The target was a DUF4911 domain-containing protein from unclassified Desulfobacteraceae.

Target sequence: METIRKYYRAERKDIGFLRFIFEACDGIAVLTTLDPAQGRVVLCIAPGCESEAEMVLQCTNIRMEEITEGETTWR

Starting nanobody, numbered sequentially rather than by an antibody scheme: QVQLQESGGGLVQPGGSLRLSCAASGDIRRFLFSGWYRQSPGKQRELVATIGKSGSTYHVYSVKGRFTISRENAKNAWYLQMNSLKPEDTGVYYCHAFRFGSPASWGQGTQVTVSS

Co-folded model of the target and the binder:
Amino acid sequence: METIRKYYRAERKDIGFLRFIFEACDGIAVLTTLDPAQGRVVLCIAPGCESEAEMVLQCTNIRMEEITEGETTWR
Amino acid sequence: QVQLQESGGGLVQPGGSLRLSCAASGDIRRFLFSGWYRQSPGKQRELVATIGKSGSTYHVYSVKGRFTISRENAKNAWYLQMNSLKPEDTGVYYCHAFRFGSPASWGQGTQVTVSS
């Protein structure tokens, strides 16, 4: 099964924390920064771990906006 | 469900120090993250510092060099040493912990007031 990709916009100040959090999550997901200036990131979630990844995001109490892959290019 | 209780808050002058403690009712080695959040009036609750299962730490920029998170597994507790306190550090401080399979655990909060 391929990873599930979810795209987000977050404030630049929060990206470091998000990366730290997922690095400690035992292979549930990997956070990759697409555009640090605009706060665009992608979360590559292991198959079957979408619920766990969502729980981690919710526990961070970070304001985030889920975006579509198209929004990374505005078309 | 693990219960968390903060202590150590209070009123302090600018430049002063406080040490917050969080006591947990269960084995804290099971948490992926243990940490501290704070909430100032009119603002959302925000991260201050967190410590991961491996012992690695993360501090937000506004407190780096002034606050230090630490953990004592034998006592099921973690701490926030707060030095060089500023009025903008005023707020309610919550301990927070997370492990998979449970919602995040929060304490009830302890007031920290930094004012002359």
């Amino acid at each position: 099964m391929e990873t599930i990709r979810k795209y987000y916009r977050a404030e630049r100040k929060d990206i470091g924390f998000l990366r730290f959090i997922f690095e400690a999550c035992d292979g549930i997901a990997v956070l990759t920064t697409l555009d640090p200036a605009q706060g665009r990131v992608v979360l590559c979630i292991a198959p079957g771990c979408e619920s766990e990844a969502e729980m981690v995001l919710q526990c961070t109490n970070i304001r985030m906006e889920e975006i579509t892959e198209g929004e990374t290019t505005w078309r | 469900q693990v219960q968390l209780q903060e202590s150590g808050g209070g009123l302090v002058q600018p430049g002063g120090s406080l040490r917050l403690s969080c006591a947990a009712s269960g084995d804290i080695r099971r948490f992926l993250f243990s940490g501290w959040y704070r909430q100032s009036p009119g603002k959302q609750r925000e991260l201050v510092a967190t410590i991961g299962k491996s012992g690695s730490t993360y501090h937000v920029y506004s407190v780096k060099g002034r606050f230090t998170i630490s953990r004592e597994n034998a006592k099921n507790a973690w701490y926030l040493q707060m030095n060089s306190l500023k009025p903008e550090d005023t707020g309610v401080y919550y301990c927070h912990a997370f492990r998979f399979g449970s919602p995040a655990s929060w304490g009830q909060g302890t007031q920290v007031t930094v004012s002359s």

All structures and binding effects here are model predictions, and experiments might show something different.

The first step changed the binder's CDR2, taking serine 56 to aspartate and threonine 57 to valine. Ser56 had rested against the target's Phe20, which Thr57 only grazed. With these replacements, the binder was predicted to grip the target better. The new residues touched Phe20 much as before, so the contacts did not explain the gain. Both were carried forward.

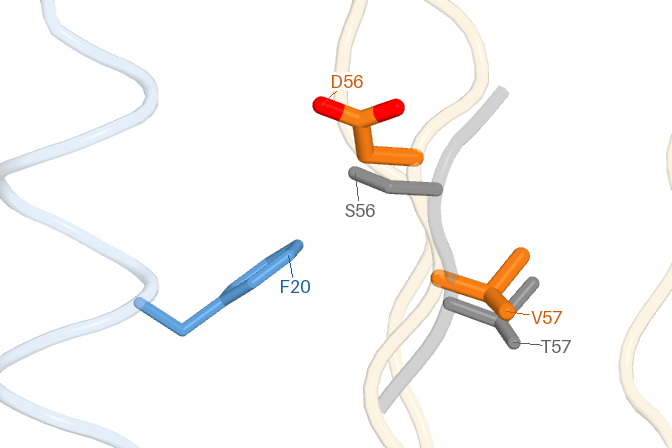
Serine 56 to aspartate and threonine 57 to valine beside target Phe20, with old side chains gray, new ones orange and target residues blue. Here and below, any dashes link polar atoms that lie close in one sampled model; only those that persist from model to model count as bonds in the text.

Next came valine 57 to proline, at that same glancing contact with the target's Phe20. Under this replacement, predicted binding was essentially unaffected. Pro57 still just brushed the ring, and Asp56 lost its contact with it at no apparent cost. Val57 stayed.

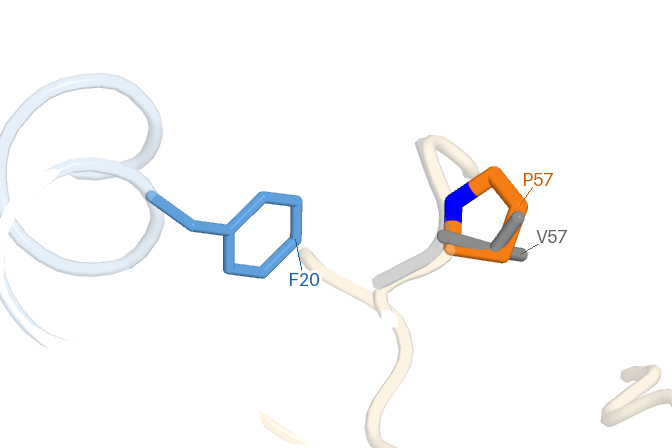
Valine 57 to proline beside target Phe20.

In CDR3, phenylalanine 98 to tyrosine altered a ring lying against the target's Met55, Val56 and Cys59. The predicted call was worse binding. Tyr98 lost Cys59, and the binder's Phe100 lost Met55 and Val56. A hydroxyl was probably unwelcome on this greasy stretch of helix, and Phe98 was kept.

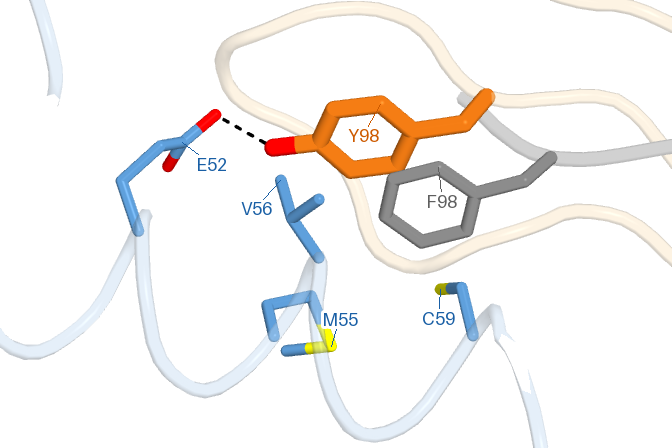
Phenylalanine 98 to tyrosine near target Glu52, Met55, Val56 and Cys59.

The following step paired phenylalanine 33 to tyrosine, in CDR1, with aspartate 56 to methionine. Phe33 had touched the target's Phe20, Ile21, Ala24 and Cys25, and Asp56 only Phe20. After these replacements, the complex was expected to form far less readily. The binder could not be placed reliably, leaving no contacts to interpret. Burying a hydroxyl at 33 may have been costly, but neither change could be singled out, and both were dropped.

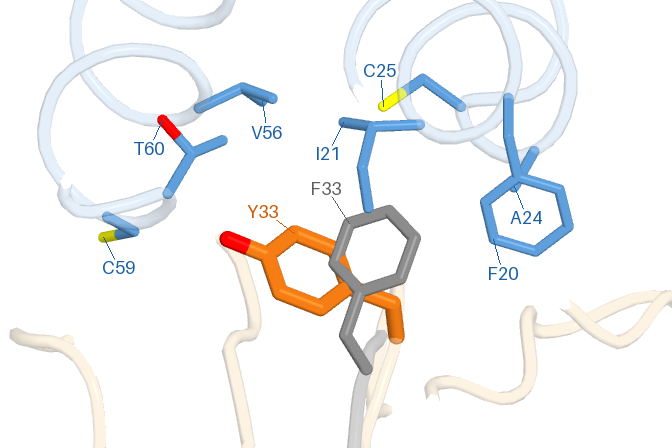
Phenylalanine 33 to tyrosine among target residues including Phe20, Ile21, Ala24 and Cys25.

Aspartate 56 to leucine then came with tyrosine 58 to glutamate. Both old CDR2 residues met the target's Phe20, and Tyr58 also covered Gly16 and Phe17, hydrogen bonding to the Phe17 backbone. With this pair, the modelled grip was far worse. No dependable binding arrangement emerged, plausibly because a charged carboxylate is a poor substitute for a ring on an aromatic patch. Neither was kept.

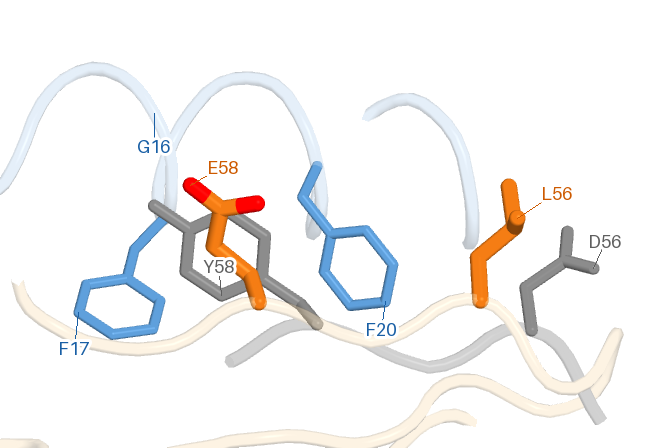
Tyrosine 58 to glutamate and aspartate 56 to leucine near target Gly16, Phe17 and Phe20.

Another step combined phenylalanine 33 to leucine with tyrosine 58 to tryptophan, changing the rings that covered the target's Ile21 region and its Phe17 patch, respectively. Under these replacements, computed binding was worse. Leu33 reached only Ile21. Trp58 kept Gly16, Phe17 and Phe20 but lacked the hydrogen bond, and the binder's Phe100 lost Met55. Either the smaller side chain at 33 or the altered ring at 58 could have been responsible, and both were discarded.

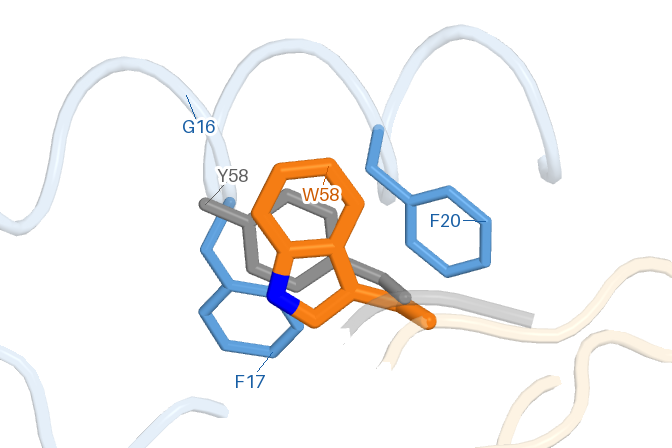
Tyrosine 58 to tryptophan near target Gly16, Phe17 and Phe20.

Phenylalanine 33 to histidine was tried with valine 57 to isoleucine. Phe33 had spanned the target's Phe20, Ile21, Ala24 and Cys25, while Val57 skimmed Phe20. The call was worse predicted binding. His33 kept just Phe20 and Ile21, and Ile57 remained peripheral. The binder's Leu32 also lost Cys25, and its Phe98 lost Met55. A smaller, more polar ring likely suited this nonpolar surface poorly, and the pair was dropped.

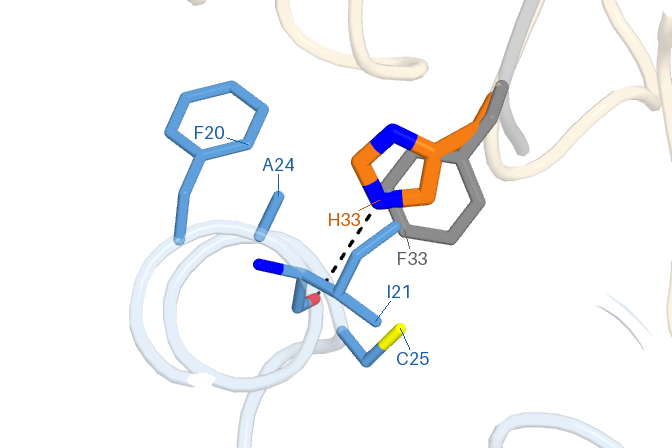
Phenylalanine 33 to histidine near target Phe20, Ile21, Ala24 and Cys25.

Back in CDR3, phenylalanine 98 to methionine accompanied glycine 101 to arginine. Phe98 had sat on the target's Met55, Val56 and Cys59, with Gly101 only just reaching Met55. With both in place, the complex was predicted to form far less readily. Met98 kept the same partners and Arg101 made a salt bridge to the target's Glu52, but the binder's Phe100 lost Met55 and Val56. Losing a rigid ring or a flexible glycine may have unsettled the loop more than an ion pair could repay. Neither was retained.

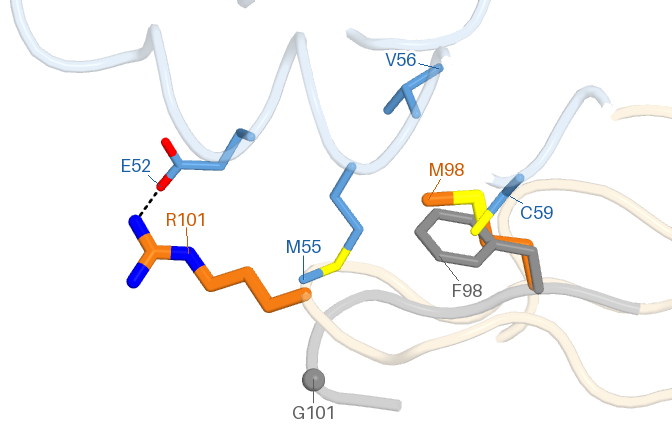
Phenylalanine 98 to methionine and glycine 101 to arginine near target Glu52, Met55, Val56 and Cys59.

Valine 57 to isoleucine was then tested alone, at the fringe of the target's Phe20. With it, the binder was predicted to hold on about as well. Ile57 made the same faint contact, and the binder's Phe100 lost Met55 without evident harm. This pointed to His33 as the liability in the earlier pair. Val57 remained.

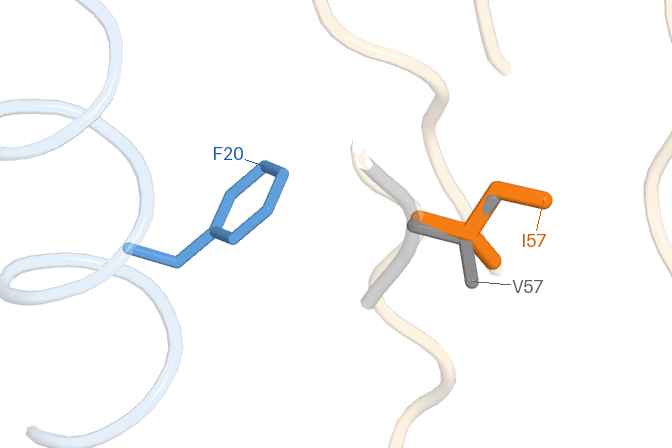
Valine 57 to isoleucine beside target Phe20.

The next replacements were tyrosine 58 to asparagine and phenylalanine 100 to glycine. Tyr58 had covered the target's Gly16, Phe17 and Phe20, and Phe100 its Ile28, Glu52, Met55 and Val56. Under this pair, expected binding was far worse. The modelled placement became unreliable, probably because large rings had gone from two separate patches at once. Both rings were kept.

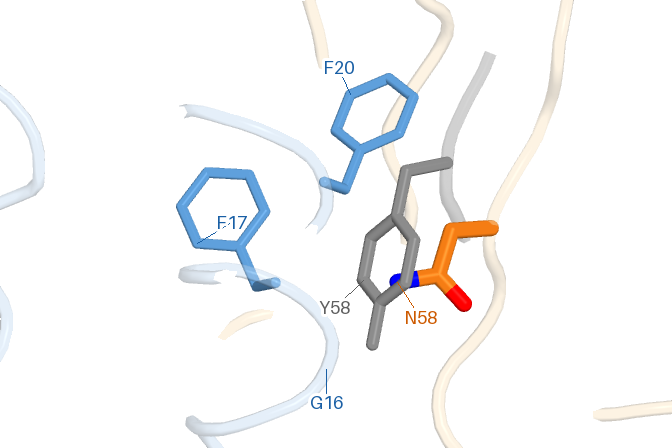
Tyrosine 58 to asparagine near target Gly16, Phe17 and Phe20.

Glycine 52 to threonine added a side chain in CDR2 where the binder had scarcely reached the target's Phe20. The predicted call was better binding. Thr52 settled against both Phe20 and Ala24, suggesting that its short, branched side chain filled space that glycine had left empty. This became the best design so far.

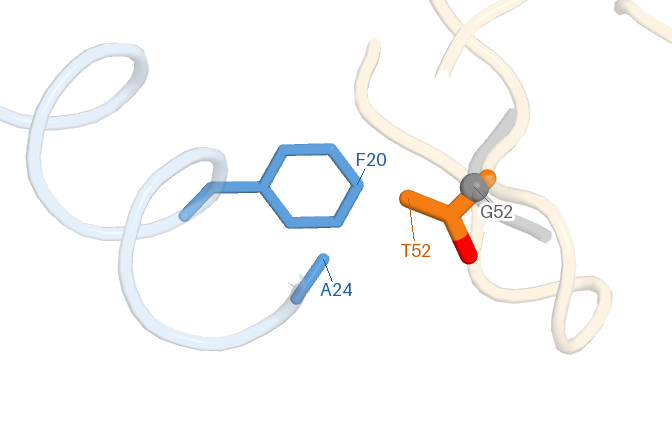
Glycine 52 to threonine near target Phe20 and Ala24.

On that background came aspartate 56 to threonine and tyrosine 58 to histidine. Both old residues touched the target's Phe20, with Tyr58 also on Gly16 and Phe17. After these changes, the complex was expected to form less readily. Thr56 only grazed Phe20, while His58 lost Gly16 and the hydrogen bond to Phe17. The shorter ring probably covered the patch less well, though Thr56 may have contributed. Neither was adopted.

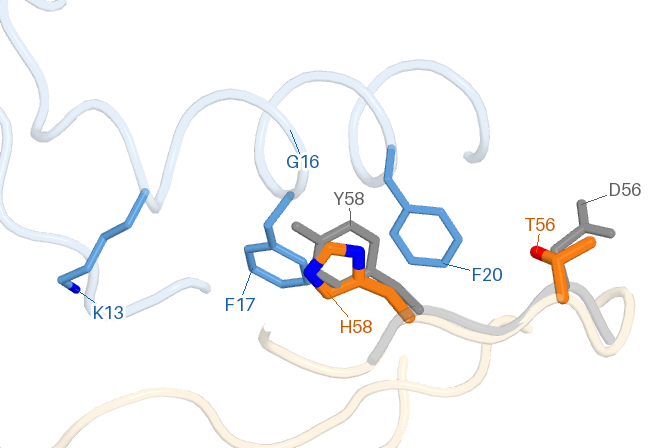
Tyrosine 58 to histidine and aspartate 56 to threonine near target Lys13, Gly16, Phe17 and Phe20.

Aspartate 56 to serine restored the starting residue beside the target's Phe20. With this replacement, the computed grip was about the same. Ser56 made the same contact, so the charge seemed unnecessary. That hinted that Val57 had supplied the first step's gain, although Thr52 had since changed the surroundings. Asp56 stayed.

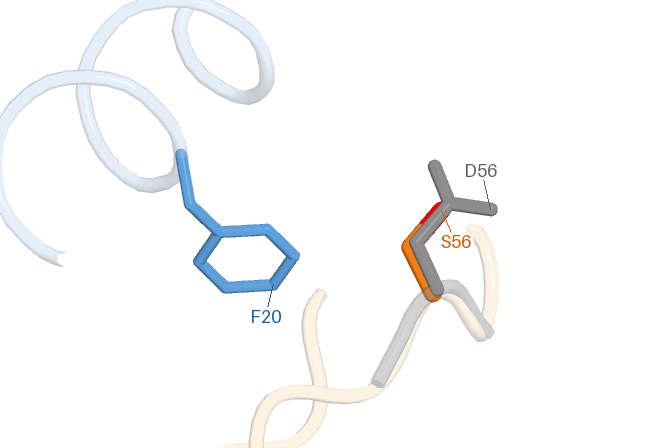
Aspartate 56 to serine beside target Phe20.

Aspartate 56 to leucine was next combined with phenylalanine 98 to tyrosine. The old residues touched the target's Phe20 and its Met55, Val56 and Cys59, respectively. Under these replacements, predicted binding was worse. All those contacts survived, and the binder's Phe100 even gained Cys25, so the contacts offered no explanation. Tyr98 had already hurt on its own, making its hydroxyl the likelier cause. The pair was set aside.

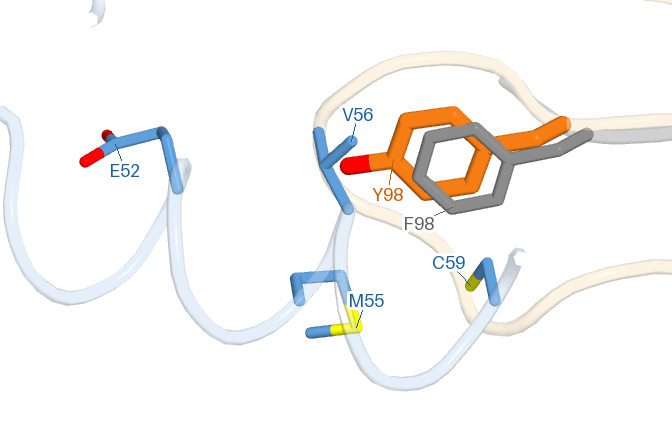
Phenylalanine 98 to tyrosine near target Glu52, Met55, Val56 and Cys59.

Threonine 52 to isoleucine came with phenylalanine 100 to leucine. Thr52 had met the target's Phe20 and Ala24, and Phe100 its Ile28, Glu52 and Val56. The call was far worse modelled binding. Ile52 kept its partners, but Leu100 no longer reached Val56. Leucine may have been too small for that site, or isoleucine too bulky for its own, and neither was kept.

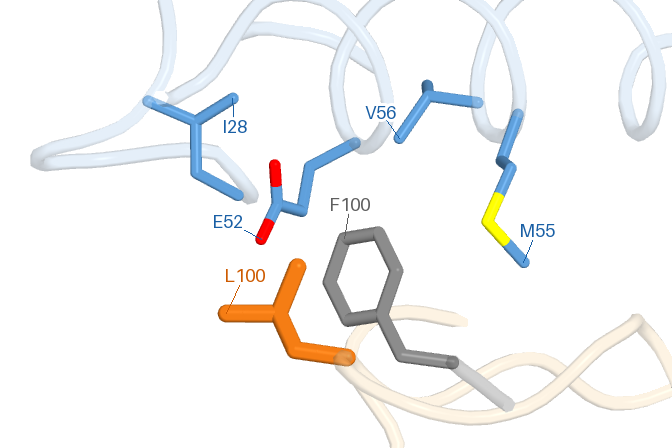
Phenylalanine 100 to leucine near target Ile28, Glu52, Met55 and Val56.

In CDR1, leucine 32 to valine was paired with phenylalanine 33 to tryptophan. Leu32 had touched the target's Cys25, and Phe33 by now lay against Ile21, Cys25 and Cys59. With these replacements, the complex was predicted to form more readily. Val32 kept Cys25, which the binder's Phe100 also picked up. Trp33 left Cys25, held Ile21 and Cys59, and extended to Val56 and Thr60. The larger ring probably bridged the two helical surfaces more fully, though Val32's share was not isolated. Both joined the best design so far.

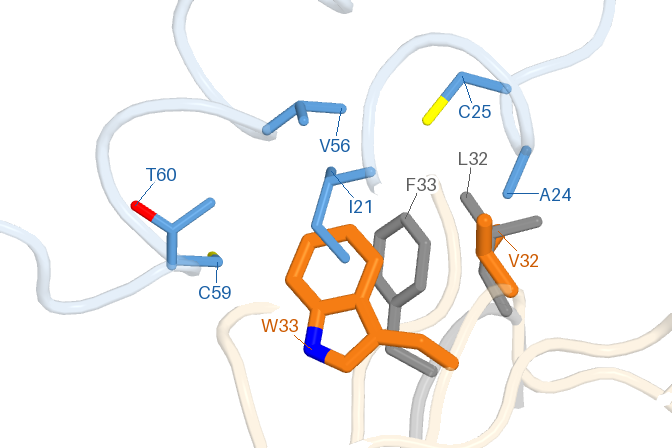
Phenylalanine 33 to tryptophan and leucine 32 to valine near target Ile21, Cys25, Val56, Cys59 and Thr60.

Serine 102 to glutamate changed a CDR3 residue with no consistent target contact. With it, the binder was expected to grip about as well. Glu102 found no lasting partner either, presumably leaving its charge in solvent. Ser102 stayed.

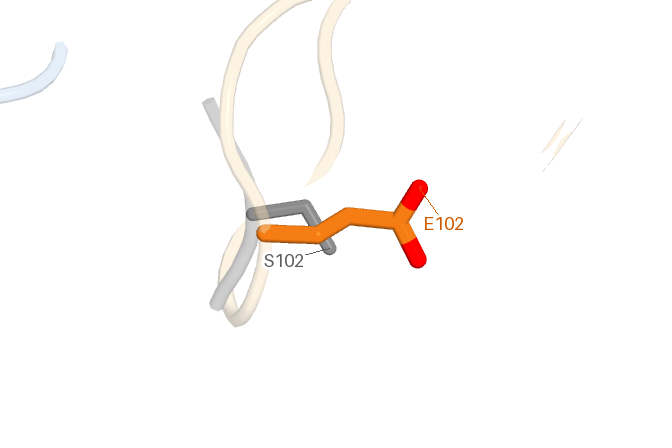
Serine 102 to glutamate, with no target residue close enough to be drawn.

Valine 57 to leucine was tried with serine 102 to glycine. Val57 had brushed the target's Phe20, while Ser102 stood clear. Under this pair, computed binding was little changed. Leu57 skimmed Phe20 and Gly102 skimmed Met55, both apparently too lightly to matter, and neither was carried forward.

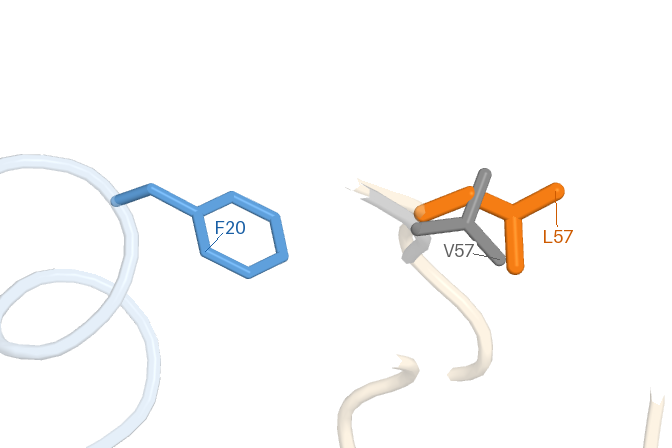
Valine 57 to leucine beside target Phe20.

The best design overall therefore carried Val32, Trp33, Thr52, Asp56 and Val57. It was predicted to bind far better than the starting nanobody, with a confidently modelled interface.

Final sequence: QVQLQESGGGLVQPGGSLRLSCAASGDIRRFVWSGWYRQSPGKQRELVATITKSGDVYHVYSVKGRFTISRENAKNAWYLQMNSLKPEDTGVYYCHAFRFGSPASWGQGTQVTVSS

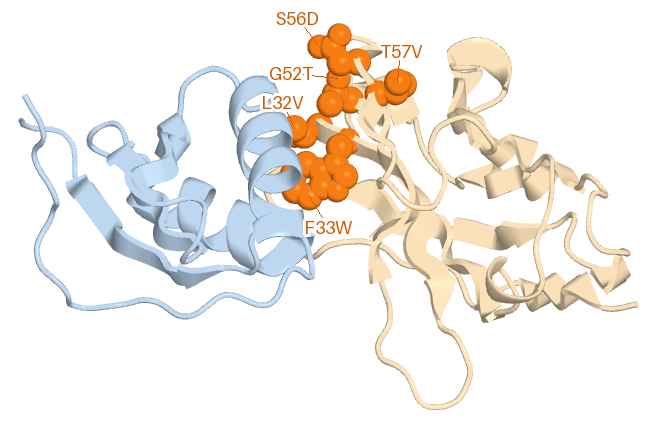
The whole final complex, with the target pale blue, the binder pale orange and side chains that differ from the start as orange spheres.

Taken together, the predictions favored broad, mostly aromatic coverage of the target's nonpolar helical faces. The binder did best with tyrosine at 58 over the target's Gly16, Phe17 and Phe20, and threonine at 52 against Phe20 and Ala24. Tryptophan at 33, alongside valine at 32, linked the target's Ile21 to Val56, Cys59 and Thr60. Phenylalanine was favored at 98, against Met55, Val56 and Cys59, and at 100, against Cys25, Ile28, Glu52 and Val56. The binder's Tyr37 and His96 hydrogen bonded to the target backbone at Thr60 and Cys59, respectively, but were never varied.

Binder positions 57 and 102 tolerated several side chains, and 56 accepted serine or aspartate. The predictions argued against a hydroxyl on the ring at 98 and, mostly from paired replacements, against smaller or more polar residues at 33, 58 and 100. A salt bridge to the target's Glu52 did not rescue a design in which the neighboring hydrophobic contacts had slipped.